A lone tryptophan sits on a helix beside an open β-strand edge in our target, an OmpA family protein from Gammaproteobacteria. All structures and binding outcomes here come from computation, not measurement.

The target sequence: PTMASRLAATGITHSRLEGHTDNYGEDSYNEALSLKRANSVADAWAEGAHVPRSNLVTRGLGKKYPIASNDTAAGRAENRRVTVVISTP

The starting minibinder, 91 residues long: SSKKYIINFIIKFGGKRIKAKHPVKENKNGDNSSEKGRLIMILLAMLLKALIMRETGKEPSPEIQELFKKIEEAKTLEEAKKLFKELKNKI

Computed backbone of the complex, before any changes:
């Protein structure tokens, strides 16, 4: 079976990619930056997985949803992320 | 914002979550596409391994396991792509 057929059977051909930043900078700048990063990862994902780019949903969420403290360097490093969520049925 | 970020991979697989984190560094022109490509090939190998184990209920053969290890250790995108193609041809 092809790689594409195996991926389709698991439902992993549709992925959600969400970009995030730490709290440095303006909201609009961070939303654009995080979206650019999410799109860059999505482009690489589509190429590597051989799936239509249109199957990949990207969002730039900027600094809206921290997962760690922005008061420490370690926390800010955790917040600077692109999250790729792949779900199987 | 910083020139570094992390790619978090979260795979929801049969009620389980498989997570991986890989740092990425952008240069001033944002041309670290080879590094992102390499990381994506590693992730795809991890997904394929999980798929095989789910569908067959058993660990891959030693030959296939070695290929997965080599992909995870690949230092360049071209090396990762070559190994991944070999993996695909054997499964």
């Amino acid at each position: 079976p092809t790689m594409a057929s195996r991926l389709a059977a698991t439902g992993i051909t549709h992925s959600r990619l969400e970009g995030h930043t730490d709290n440095y900078g303006e909201d609009s700048y961070n939303e654009a930056l995080s979206l650019k990063r999410a799109n860059s990862v999505a482009d690489a994902w589509a190429e590597g997985a051989h799936v239509p780019r249109s199957n990949l949903v990207t969002r730039g969420l900027g600094k809206k949803y921290p997962i760690a403290s922005n008061d420490t360097a370690a926390g800010r490093a955790e917040n600077r992320r692109v999250t790729v969520v792949i779900s199987t049925p | 914002s910083s020139k570094k970020y992390i790619i978090n991979f979260i795979i929801k697989f049969g009620g389980k979550r498989i997570k991986a984190k890989h740092p990425v560094k952008e240069n001033k022109n944002g041309d670290n596409s080879s590094e992102k490509g390499r990381l994506i090939m590693i992730l795809l190998a991890m997904l394929l391994k999980a798929l095989i184990m789910r569908e067959t209920g058993k660990e891959p053969s030693p030959e296939i396991q070695e290929l997965f290890k080599k992909i995870e250790e690949a230092k360049t995108l071209e090396e990762a792509k070559k190994l991944f193609k070999e993996l695909k041809n054997k499964i």

The binder's first strand pairs with that edge, its backbone hydrogen-bonding along target residues R80 to T88. Its first helix lies across the tryptophan, target W45, and nearby nonpolar residues. All substitutions are in the binder.

We begin with F to L at position 9, A to P at position 20 and L to G at position 44. Binder F9 rests on target V84, L44 grazes target G48, and A20 has no stable partner. This variant is predicted to lose much of its affinity, and no reliable complex emerges. Proline in a strand and glycine in a helix may both undermine the fold.

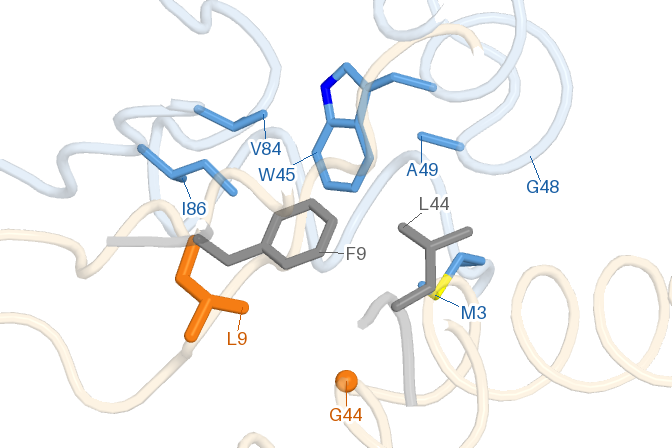
Substitutions at positions 9 and 44 laid onto the earlier pose, with old side chains gray, new ones orange and target residues, including G48 and V84, blue. Throughout, dashed lines are the polar contacts of just the one model drawn; the description keeps to bonds found in a majority of the models.

The next design has F to A at position 9, K to R at position 21 and L to Y at position 48. The old residues contact target V84, E78 and M3, respectively. With these changes, predicted recognition improves. A9 only brushes target V84, R21 preserves a salt bridge to target E78, and Y48 skims target A4, L7 and A8. These contacts do not explain the gain, but all three substitutions carry forward in the best design so far.

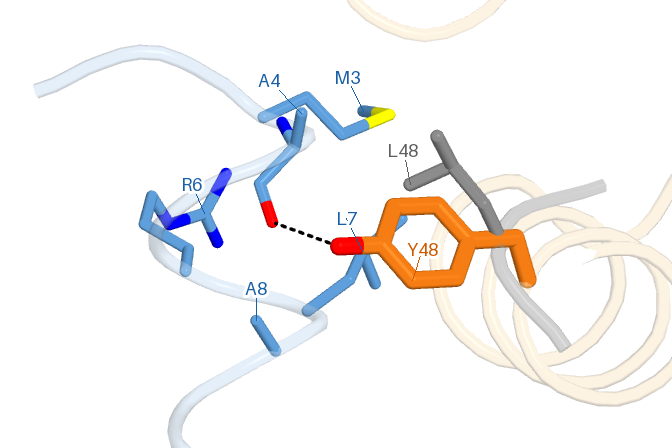
L to Y at position 48, with target M3, A4, L7 and A8.

Now take M to L at position 41, which grazes target G48, and F to M at position 84, which has no regular contact. Versus the best design so far, this is predicted to be about as good a binder. Neither new residue holds a target contact, which may explain the indifference. Neither is kept.

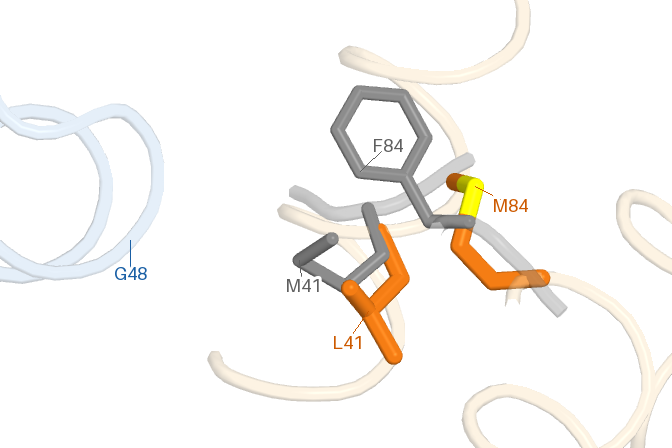
Substitutions at positions 41 and 84, with target G48.

Another design combines I to E at position 10, L to Q at position 43 and L to M at position 44. The I10 backbone pairs with target V84 and I86, L43 brushes target W45, and L44 lies against target W45, G48 and A49. If you make these substitutions, predicted binding drops sharply. No convincing arrangement is found, perhaps because charged and polar side chains are costly to bury against this greasy surface.

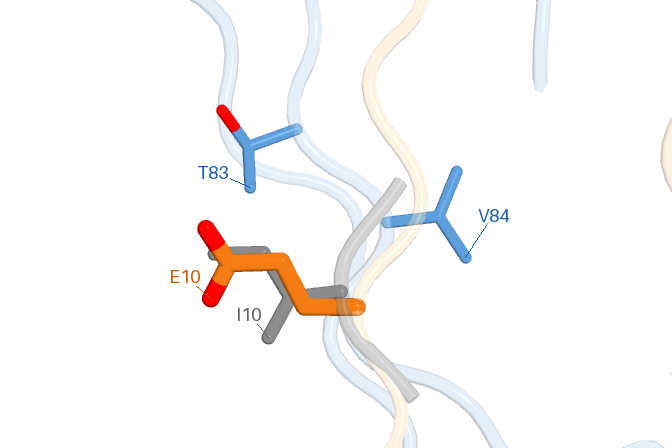
I to E at position 10, with target T83 and V84.

Next come I to V at position 6, F to L at position 13 and L to V at position 51. The I6 side chain meets target R81, F13 grazes target T88, and L51 contacts target L7 and T88. The variant is expected to lose affinity. L13 settles against target T88, but V6 loses target R81 and V51 keeps only target L7. The valines may simply be too short.

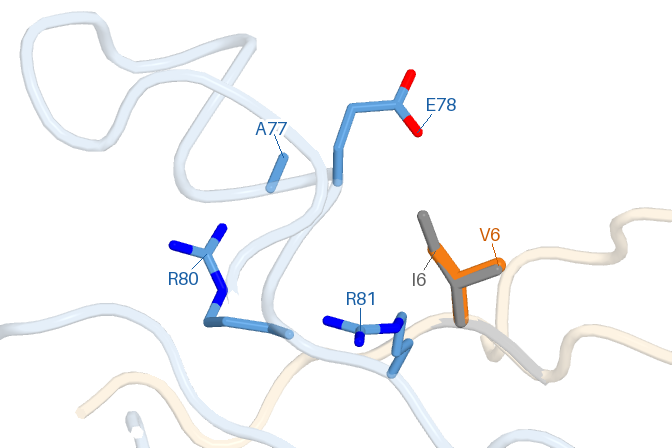
I to V at position 6, with target R80 and R81.

Consider Y to M at position 5, I to L at position 6 and I to V at position 10. Y5 spans target R37, V41, R80 and V82, while both isoleucines pair with the target strand. Should these be made, modelled recognition deteriorates badly. The backbone pairing survives, but M5 reaches only target R37 and V82. Losing the broad aromatic ring is a plausible cause, though it is not tested alone.

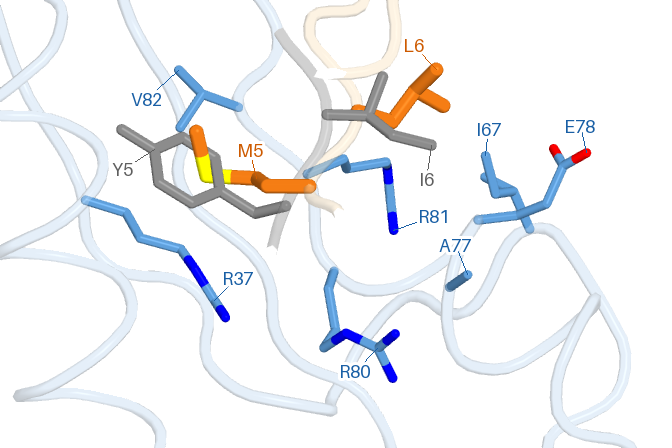
Substitutions at positions 5 and 6, with target R37, E78, R81 and V82.

On the same strand, try Y to K at position 5, N to Q at position 8 and A to L at position 9. Y5 covers the patch just described, N8 pairs with target V82 and V84, and A9 brushes the latter. Against the best design so far, this is predicted to be a far weaker binder. K5 loses steady contact and the strand slips: Q8 takes over the backbone partners of binder I6, and L9 meets target V41. Repulsion between lysine and the target's arginines could contribute.

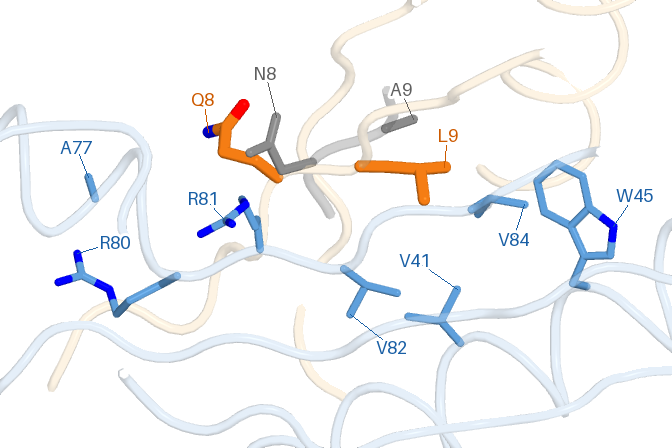
Substitutions at positions 8 and 9, with the old binder laid onto the new pose beside target V41, R80 and V82.

The following design has I to D at position 6, I to V at position 40 and L to Y at position 51. I6 runs along target R80, R81 and V82, I40 sits on target A44 and W45, and L51 meets target L7 and T88. Make these changes and computed binding falls steeply, leaving no dependable pose. Aspartate, a poor strand former, is one suspect.

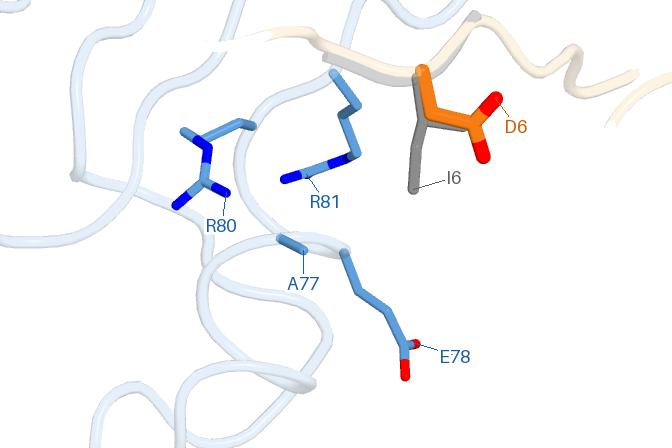
I to D at position 6, with target E78, R80 and R81.

Now examine L to I at position 44, L to F at position 47 and K to V at position 88. L44 contacts target W45, G48 and A49, L47 contacts target I12 and I86, and K88 grazes target A4. The variant is predicted to lose affinity. I44 trades target G48 for I12, F47 meets target G11, I86 and T88, and V88 still grazes target A4. The ring may fit poorly where leucine sat.

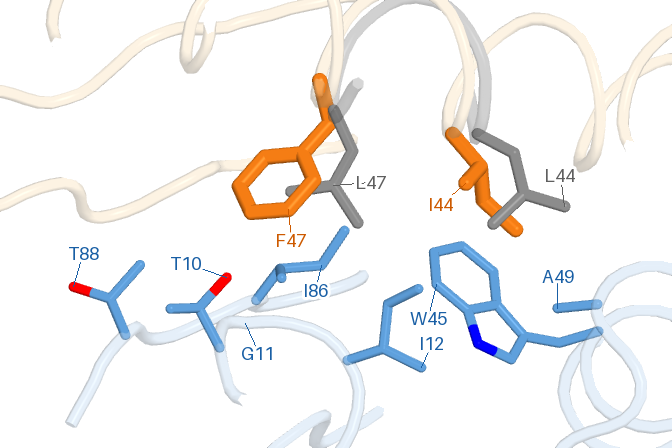
Substitutions at positions 44 and 47, with target I12, W45 and I86.

Along the first helix, take N to I at position 32, L to V at position 44 and E to D at position 55. N32 has no lasting contact, L44 lies on the patch around target W45, and E55 touches target L7. With these in place, modelled recognition improves. The binder shifts: I32 covers target S40 and V41, V44 retains target G48, and D55 forms a salt bridge with target R6. Binder G30 gains a backbone hydrogen bond to target S40, and binder K36 a salt bridge to target E47. New anchors at both ends of the helix may explain the gain. This becomes the best design so far.

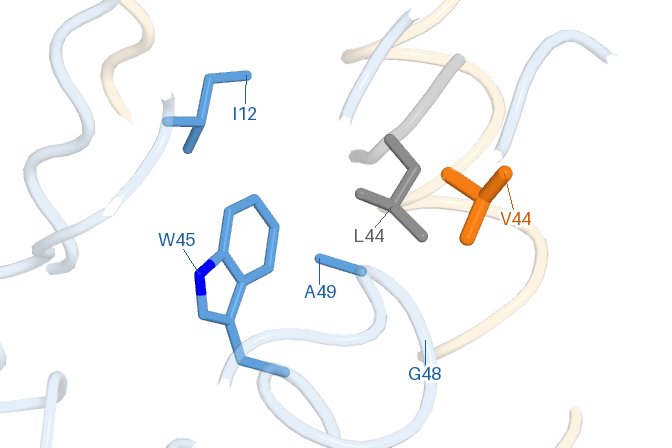
L to V at position 44, with target W45, G48 and A49.

Next are R to F at position 21, which forms the salt bridge to target E78, and I to A at position 52, which skims target M3. Versus the best design so far, this is expected to be a much weaker binder. No credible complex forms in the model. Phenylalanine cannot pair with a charge, and alanine may also loosen the binder's own packing.

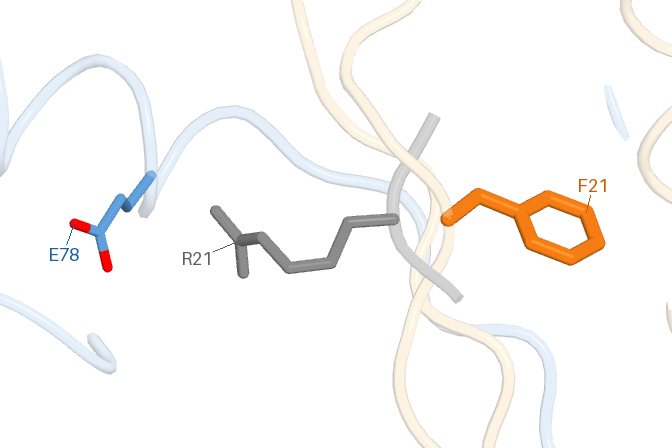
R to F at position 21, with target E78.

M to L at position 41 returns, now with L to F at position 51. M41 has no steady partner in this pose, while L51 contacts target R6, L7 and T10. If you make both, predicted binding goes up. F51 spreads over target M3, L7 and T10, binder L47 picks up target I12, and L41 stays unengaged. The ring plausibly fills this largely nonpolar patch better, although L41 could help indirectly. Both join the best design so far.

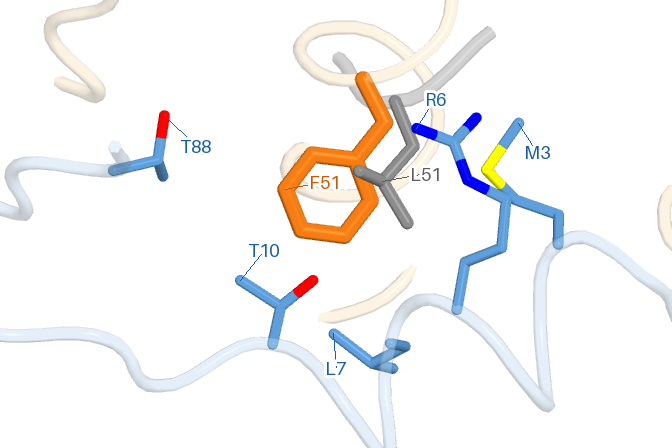
L to F at position 51, with target M3, L7 and T10.

Try G to T at position 30, whose backbone hydrogen-bonds to target S40, with I to F at position 52, now without regular contact. The variant is predicted to lose a great deal of affinity, and its placement becomes uncertain. The loop may need a backbone shape that glycine adopts easily, though the added ring could also be responsible.

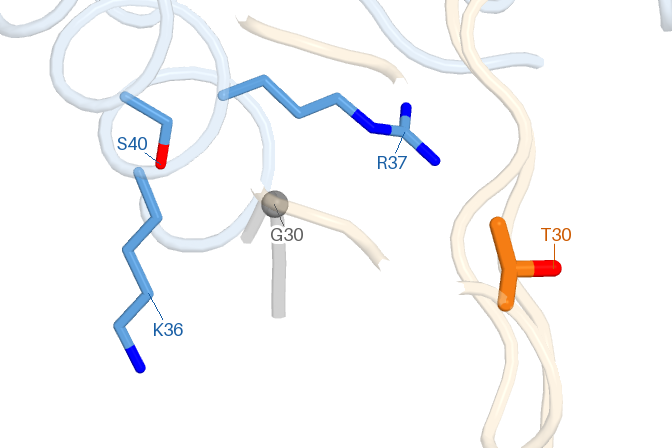
G to T at position 30, laid onto the earlier pose beside target K36, R37 and S40.

Another design has A to F at position 9, F to M at position 51 and I to F at position 52. A9 brushes target V84, F51 covers target M3, L7 and T10, and I52 has no partner. Should these be made, predicted recognition deteriorates. F9 rests on target V84 and F52 adds no contact, while M51 lets go of target M3, a possible source of the loss.

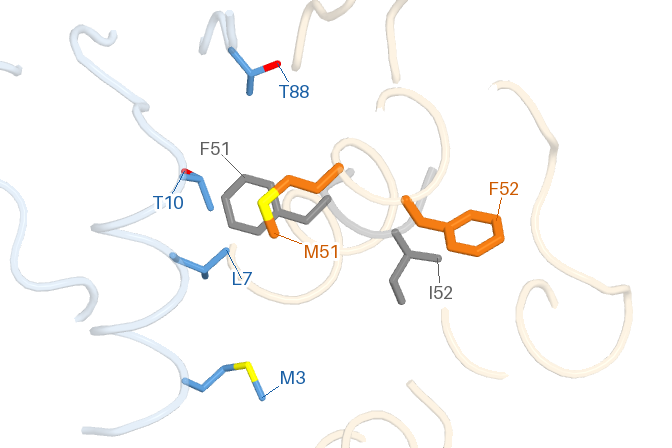
Substitutions at positions 51 and 52, with target M3, L7 and T10.

Now pair L to G at position 47 with F to M at position 51. L47 nestles among target L7, I12 and W45, and F51 covers target M3, L7 and T10. Compared with the best design so far, this is a far weaker binder in the model. G47 merely skims target L7, I12 and I86, and M51 moves to target I12. Glycine probably leaves a cavity and destabilizes the helix.

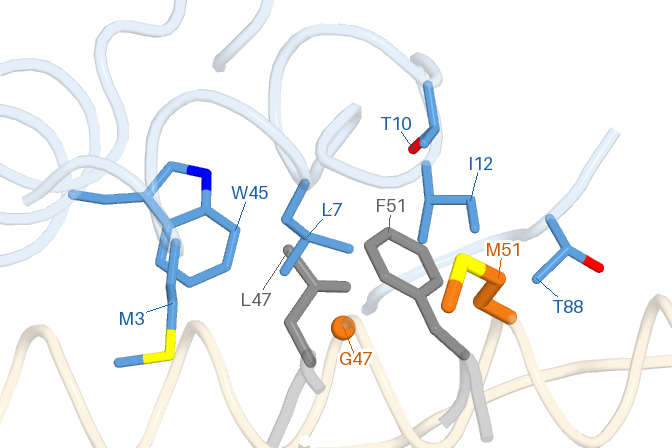
Substitutions at positions 47 and 51, with target L7, I12 and W45.

Take I to Y at position 40 and R to L at position 54. I40 lies on target A44 and G48, while R54 hydrogen-bonds to the backbone of target P89, near the like charge of target R6. With both changes, computed binding goes down. Y40 keeps only target G48, and L54 just grazes target R6. Relieving the repulsion apparently fails to repay the lost packing and hydrogen bond.

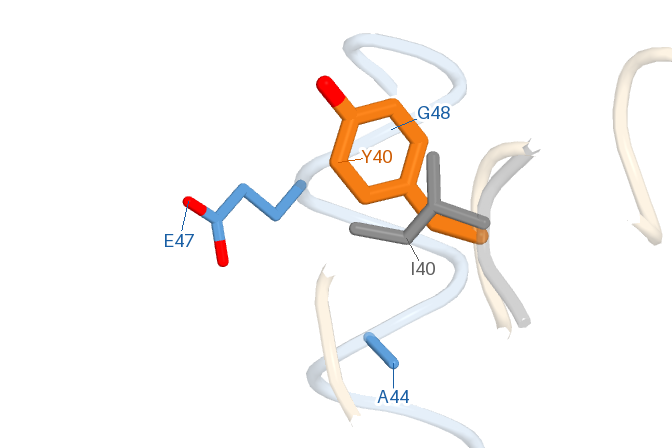
I to Y at position 40, with target A44, E47 and G48.

Consider A to F at position 9, K to P at position 25 and T to E at position 56. Of the old residues, only A9 reaches the target, lightly, at V84. This variant is expected to lose much of its affinity. F9 presses on target V84, but binder Y5 loses target V41 and binder I11 loses target I86. Proline in the second strand may distort the sheet.

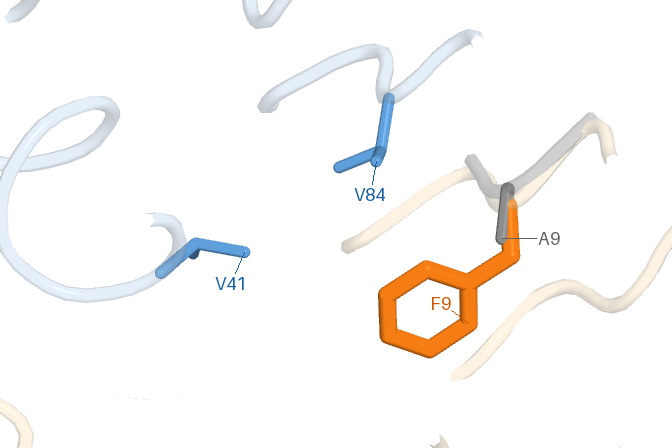
A to F at position 9, with target V41 and V84.

The overall best design carries A9, R21, I32, L41, V44, Y48, F51 and D55. It has a confidently modelled interface and is predicted to bind far better than the start.

Its sequence: SSKKYIINAIIKFGGKRIKARHPVKENKNGDISSEKGRLILILVAMLYKAFIMRDTGKEPSPEIQELFKKIEEAKTLEEAKKLFKELKNKI

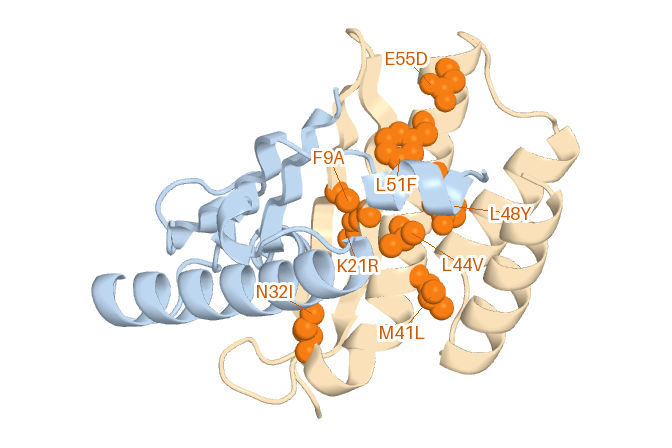
The final complex, with the target pale blue, the binder pale orange and side chains that differ from the start as orange spheres.

For this target, the predictions favor a strand whose backbone pairs with the exposed edge through binder positions 6, 8, 10 and 12. They favor tyrosine at 5, isoleucine at 6 and 10, and a small residue at 9. The binder's helix needs a nonpolar face, with aliphatic side chains at 32 and 40, leucines at 43 and 47 against target W45, and phenylalanine at 51 over target M3 and L7. Around the rim, binder R21, E26, K36 and D55 complement the charges of target E78, R37, E47 and R6, respectively.

Because substitutions come in groups, each individual preference is an inference. Within that limit, the predictions argue against proline in the binder's strands, glycine on its helical face, charges at positions 5, 6 and 10, and giving up R21 or the loop glycine at 30.